# A minibinder on the strand edge and helix of a KEOPS subunit

The starting design, a 93-residue minibinder, lays one strand alongside a strand of its target, a KEOPS complex subunit from unclassified Candidatus Bathyarchaeota, and rests hydrophobic side chains on the neighbouring target helix. All structures and binding outcomes here are computed predictions, not assay results.

Target sequence: MSRSSTPSETSITIEYGSPEAAQSILRAIAPDNAGTPEGTNIEAHVDRGTLRISVRSNRGLGSLVSTLDDLLSCIQAAEAALKQL

Starting design: RRRRRRRSSSSSWVRFAIPLKDGRTITIDVDIDKEADDDFYTFEVDAPRNGKPMSFSVRFRKNFDADAIFALIARMNNVAAKLILYAVLAALQ

Modelled complex:
Amino acid sequence: MSRSSTPSETSITIEYGSPEAAQSILRAIAPDNAGTPEGTNIEAHVDRGTLRISVRSNRGLGSLVSTLDDLLSCIQAAEAALKQL
Amino acid sequence: RRRRRRRSSSSSWVRFAIPLKDGRTITIDVDIDKEADDDFYTFEVDAPRNGKPMSFSVRFRKNFDADAIFALIARMNNVAAKLILYAVLAALQ
Repeated sequence: MSRSSTPSETSITIEYGSPEAAQSILRAIAPDNAGTPEGTNIEAHVDRGTLRISVRSNRGLGSLVSTLDDLLSCIQAAEAALKQL
Repeated sequence: RRRRRRRSSSSSWVRFAIPLKDGRTITIDVDIDKEADDDFYTFEVDAPRNGKPMSFSVRFRKNFDADAIFALIARMNNVAAKLILYAVLAALQ
């Protein structure tokens, strides 16, 4: 039934409609910039005009909550900066 | 491959209308795929953001401490993330 070190996962998909915009956001939030806590793995890539981010945690949903808070704030800041172009 | 792909024509399974303090109401659509896995809930959420709609997929194990998670969500700073996670948890109720 449940796993002894069961991971939690979150996928975020944002359609920017432009590969350039999606790639710019990806660079701004690169895994190093996401501030990864122990036990959490963040993977991100661009698929055409879509940014896809996977967050995996071996600590459960609570760890994902704080990571998502931080990650979405970083994404919004990057989007605001891109808008200034 | 029991997971359904996002459908082109219909709204998601559950819709939440959330009033904001500035008088706006935003709509968060939550698409629950209860058949995705025996051990995990999987949600797909569509949320509006400054003209850039976001799809959000959350997968977490069914055996979680809801009270602790609600307390963590209450402490979140990002309003959009908070509303999305509240909508996901509300869809389980």

Backbone hydrogen bonds join the binder's S55, S57 and R59 to target T13, S11 and E9. Along the helix, the binder covers target L61, V65, L68 and L72, and a loop meets target D69. Each mutant is compared with the parent, the best design so far. Residues belong to the binder unless marked as the target's.

## The paired strands and their neighbours

M54 lies against target I12 and I14, S57 pairs with target S11, and N78 hydrogen-bonds to target D69, S73 and Q76. With M54W, S57K and N78H, do mutant and parent bind about equally?

No, the mutant is predicted to bind worse, and has no reliable pose. Histidine may not reproduce asparagine's hydrogen bonds, though either of the other larger side chains could be responsible.

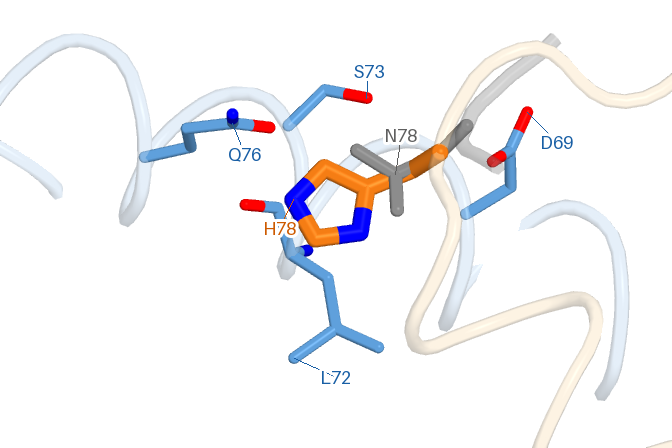
N78H beside target D69, L72, S73 and Q76, with the old side chain gray, the new one orange and target residues blue. Dashes in these pictures mark polar contacts in a single prediction; the description keeps to bonds found in a majority of the models.

What is the expected outcome of M54R alone, at the strand position touching target I12 and I14?

Predicted binding improves greatly, and this mutant becomes the parent. R54 keeps only target I14, but F40 now meets target P7, R49 target Q76, and P53 target E15. Arginine probably suits a partly exposed site, resting its aliphatic stem on isoleucine while its charge stays in water.

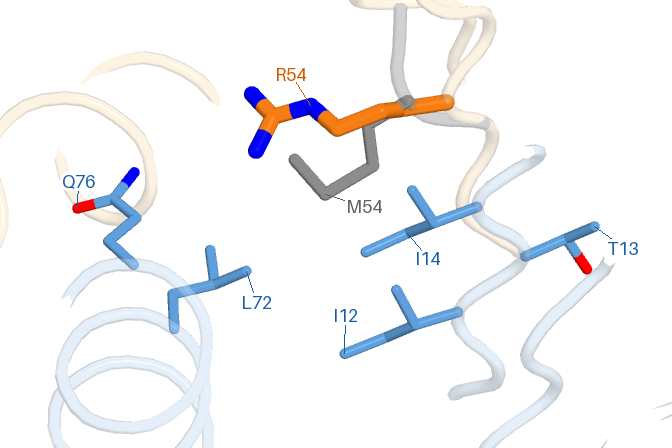
M54R with target I12, T13, I14, L72 and Q76.

R49 touches target Q76, V58 grazes target E9 and T10, and F60 rests on target L61. Would you expect R49Y, V58K and F60V to destabilise the complex?

Yes, severely: the prediction yields no trustworthy pose. Valine probably covers target L61 less well than phenylalanine, and lysine puts a charge near that hydrophobic patch, but the effects cannot be separated.

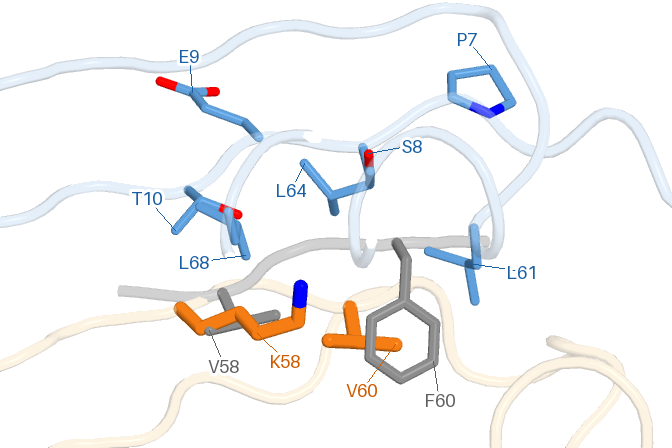
V58K and F60V with target P7, S8, E9, T10, L61, L64 and L68.

S57 bonds through the backbone with target T10 and S11, A80 brushes target Q76, and L85 contacts target V65 and L68. Are S57T, A80E and L85I good or bad for binding?

Good, by prediction, and all three are carried forward. T57 adds a hydrogen bond to target S11, E80 makes one to target Q76, and I85 keeps leucine's partners, although I73 leaves target V65. The added polar contacts may explain the shared gain.

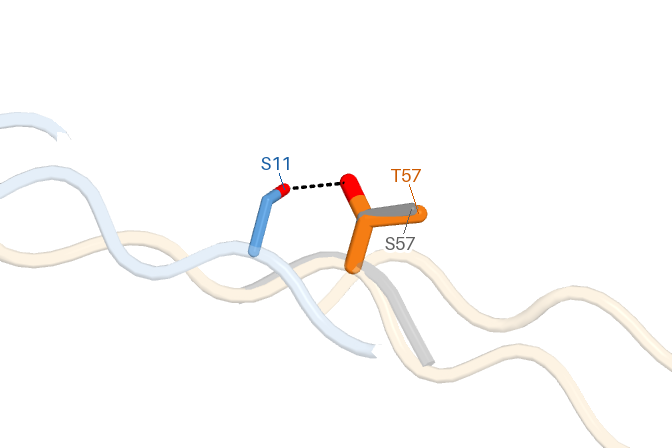
S57T beside target S11.

Loop residue D39 has no lasting contact with the target. Does the D39E mutant bind less well than the parent?

No, it is predicted to bind about as well, and the parent stays. E39 makes no lasting contact either, so lengthening an acidic side chain here probably changes little.

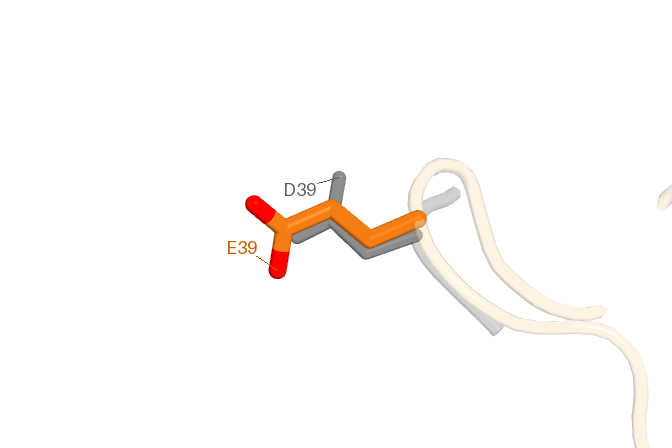
D39E, with no target residue near enough to draw.

## The face of the target helix

M76 lies across target V65 and D69, N77's backbone bonds to target D69, and A81 sits against target L68 and L72. Do M76K, N77A and A81Q favour binding or disfavour it?

They strongly disfavour it in the prediction, leaving the binder's placement uncertain. Lysine and glutamine may bring polar groups onto a surface better served by hydrophobic ones, and glutamine may not fit alanine's space.

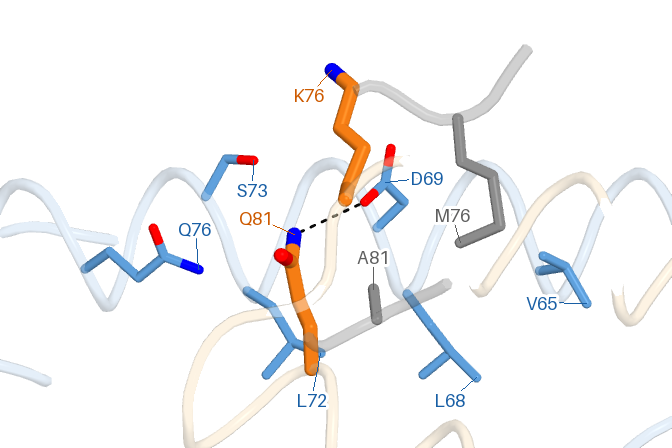
A81Q and M76K with target V65, L68, D69, L72, S73 and Q76.

K52 leans on target Y16, I69 touches target L61, and E80 bonds to target Q76. True or false: the K52H, I69K, E80M mutant binds about as well as the parent?

False; predicted binding is far worse, with no dependable pose. A charge against target L61 is a plausible cost, as is losing glutamate's hydrogen bond.

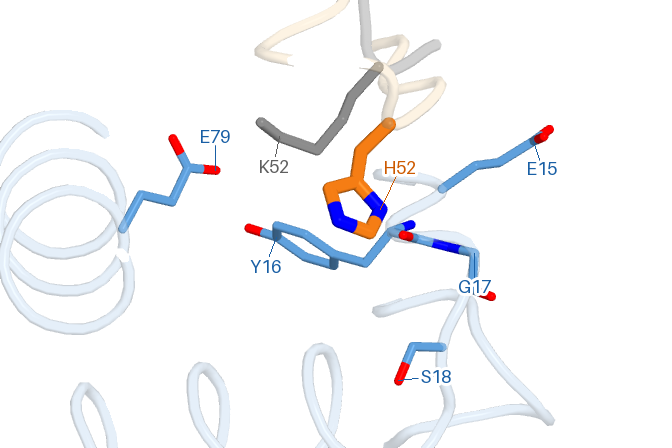
K52H, laid onto the parent's pose, with target E15, Y16, G17, S18 and E79.

What should we expect from M76Q, E80A and A81M, where the old residues meet target V65 and D69, target Q76, and target L68 and L72, respectively?

Binding is likely to be badly impaired, and no convincing pose emerges. Glutamine is more polar than methionine, alanine cannot supply the side-chain bond to target Q76, and M81 may crowd the target's leucines.

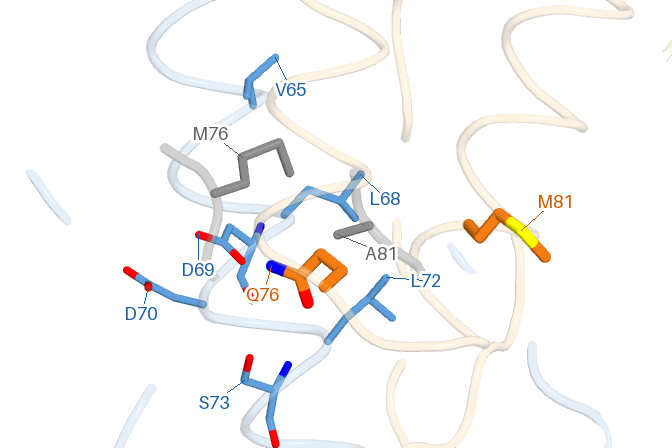
A81M and M76Q, laid onto the parent's pose, with target V65, L68, D69, D70, L72 and S73.

F40 skims target T6 and P7, V58 lightly touches target E9, T10 and L64, and F60 covers target L61. Would F40G, V58L and F60M destabilise the complex?

Yes, it is likely less stable. G40 has no steady contact, while L58 and M60 both touch target L61 and binder L72 reaches target V65. However, F64 leaves target L61, A81 leaves target L72, and R49 loses its salt bridge to target E79. Removing the aromatic rings may unsettle packing more widely.

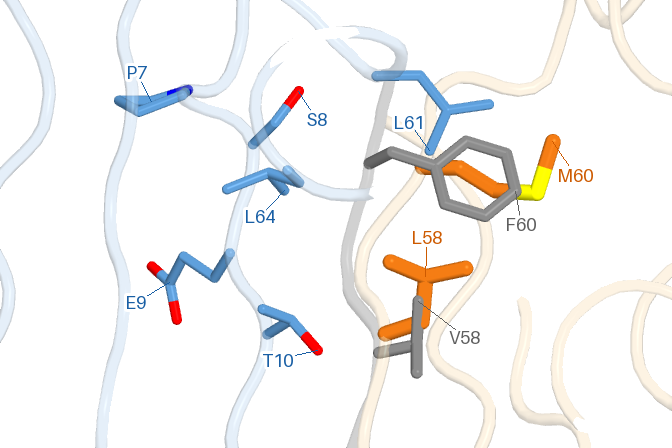
V58L and F60M with target P7, S8, E9, T10, L61 and L64.

F60 rests on target L61, binder L72 on target G62, and M76 on target V65 and D69. Are F60Q, L72F and M76T good or bad for binding?

Very bad, according to the prediction, which cannot place the binder with confidence. Two hydrophobic contacts become more polar, and phenylalanine may be too bulky where the binder approaches target G62.

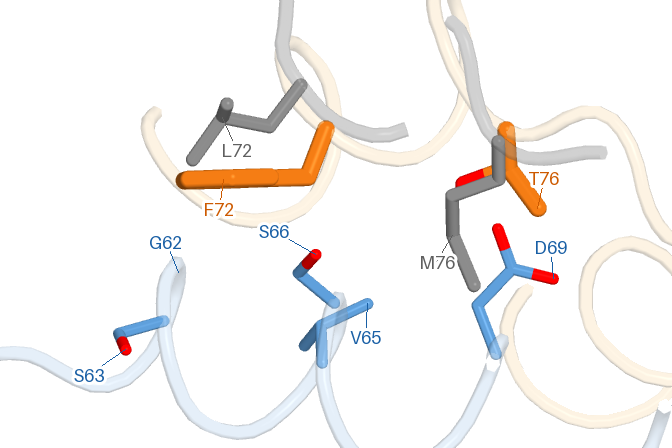
L72F and M76T with target G62, S63, V65, S66 and D69.

T57 bonds to target T10 and S11, M76 touches target V65 and D69, and I85 touches target V65 and L68. Does the T57S, M76S, I85L mutant bind less well than the parent?

Yes, less well in the model. S57 keeps only the backbone bonds, and L85 keeps both partners. S76 hydrogen-bonds to target D69 but gives up target V65, while N78 loses target L72 and A81 loses both target leucines. The new bond probably cannot repay the lost packing, though the two reversions may contribute.

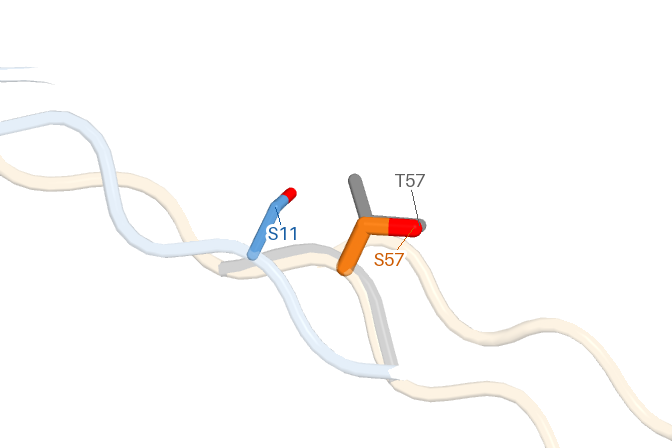
T57S beside target S11.

R54 touches target I14, I69 target L61, and E80 target Q76. Do R54F, I69T and E80D favour binding or disfavour it?

They are predicted to disfavour it heavily. Yet F54 reaches target I12, I14 and L72, T69 and D80 keep their partners, and only F56's contact with target L72 disappears. The contacts do not explain so large a drop, although it fits the earlier preference for arginine over a hydrophobic residue at 54.

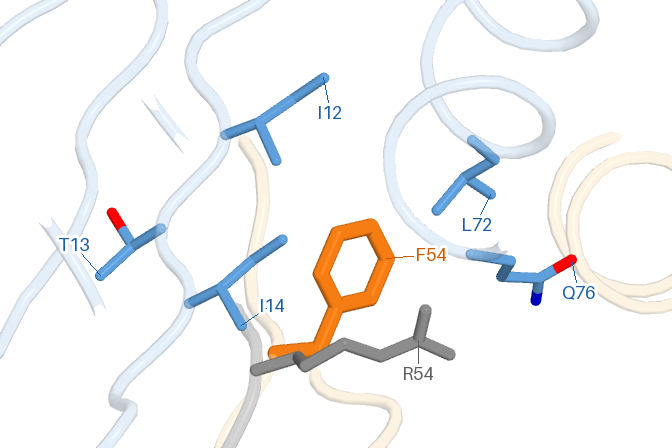
R54F with target I12, T13, I14, L72 and Q76.

## The loop at target D69 and the strand edge

N78 nestles against target D69 and L72 and hydrogen-bonds to target D69, S73 and Q76. Is it true that the N78F mutant and the parent bind about equally?

No, this single substitution makes predicted binding far worse and leaves no reliable pose. Phenylalanine is bulky and cannot make asparagine's side-chain hydrogen bonds. Together with the mutant containing N78H, this suggests a site for a small polar residue.

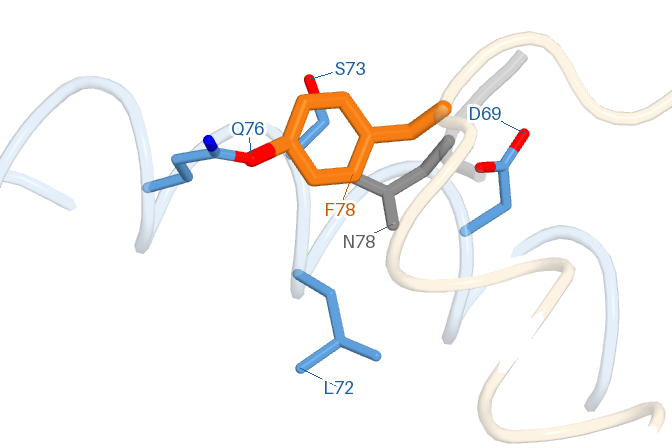
N78F with target D69, L72, S73 and Q76.

Binder S12 has no steady target contact, V58 grazes target E9, T10 and L64, and N77's backbone bonds to target D69. What is the expected outcome of S12V, V58L and N77T?

Binding is likely improved, and this mutant becomes the parent. V12 still has no lasting contact, L58 brushes target E9 and T10, T77 keeps the backbone bond, and A81 loses target L72. These contacts do not account for the gain; valine may steady the binder's own strand.

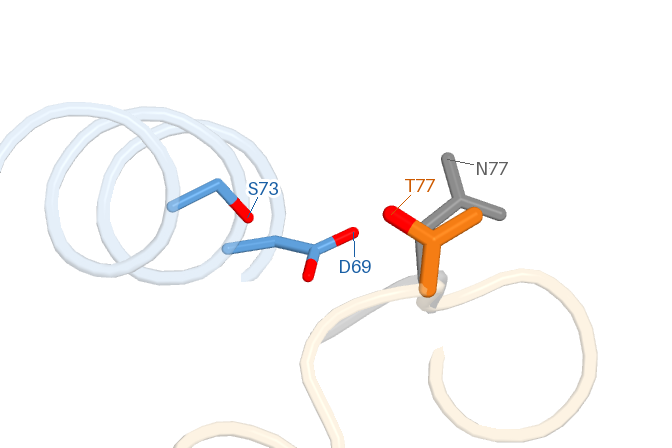
N77T with target D69 and S73.

S55 pairs backbone to backbone with target T13. Would you expect S55T to destabilise the complex?

Yes, the complex is predicted to be less stable, so S55 stays. T55 keeps the pairing, and no contact change explains the loss. Threonine's presence in an improved mutant at 57 is no guide to this position.

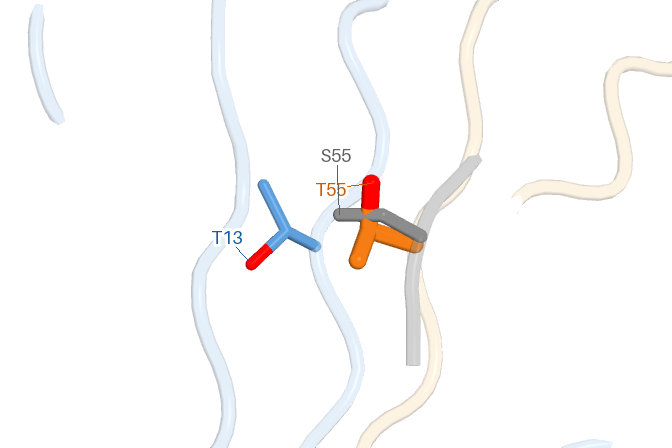
S55T beside target T13.

R61, on the pairing strand, only just reaches target T6. Is R61P good or bad for binding?

Bad, by prediction. P61 grazes target S8 instead, and R49's salt bridge to target E79 is lost. Proline lacks a backbone NH and restricts the chain, which may distort the strand.

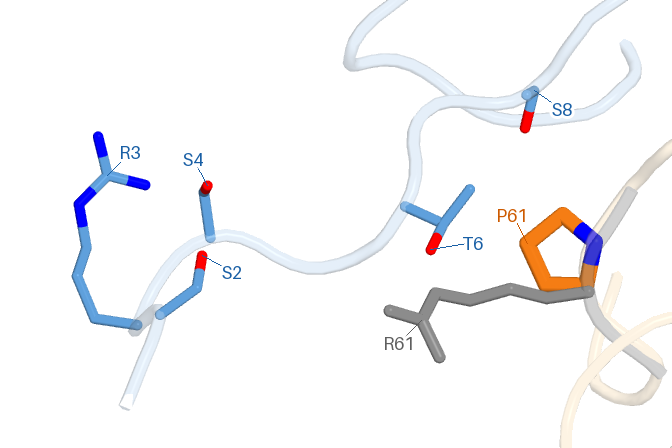
R61P with target S2, R3, S4, T6 and S8.

## The whole interface

The best design carries S12V, M54R, S57T, V58L, N77T, A80E and L85I. It is predicted to bind far better than the start, with a confidently modelled interface.

Final design: RRRRRRRSSSSVWVRFAIPLKDGRTITIDVDIDKEADDDFYTFEVDAPRNGKPRSFTLRFRKNFDADAIFALIARMTNVEAKLIIYAVLAALQ

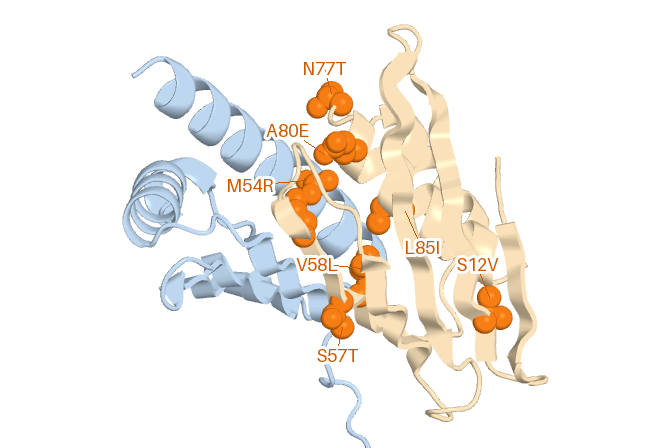
The final complex, with the target pale blue, the binder pale orange and side chains that differ from the start as orange spheres.

The predictions favour a regular strand pairing with target E9, S11, T13 and E15, with arginine at 54 beside target I14, serine rather than threonine at 55, and no proline at 61. At 78 they favour asparagine over a bulky ring, for hydrogen bonds to target S73 and Q76. These preferences are supported by single substitutions.

Evidence from combined substitutions is less direct. It favours hydrophobic F60 and I69 on target L61, M76 and I85 on target V65, and a small A81 against target L68, where F56 also sits. Around that patch, the favoured design has loop backbone bonds to target D69, E80 bonded to target Q76, and R49 paired with target E79. The predictions argue against putting charged or polar side chains on the hydrophobic helix face, and against assuming that a larger residue with more contacts will bind better.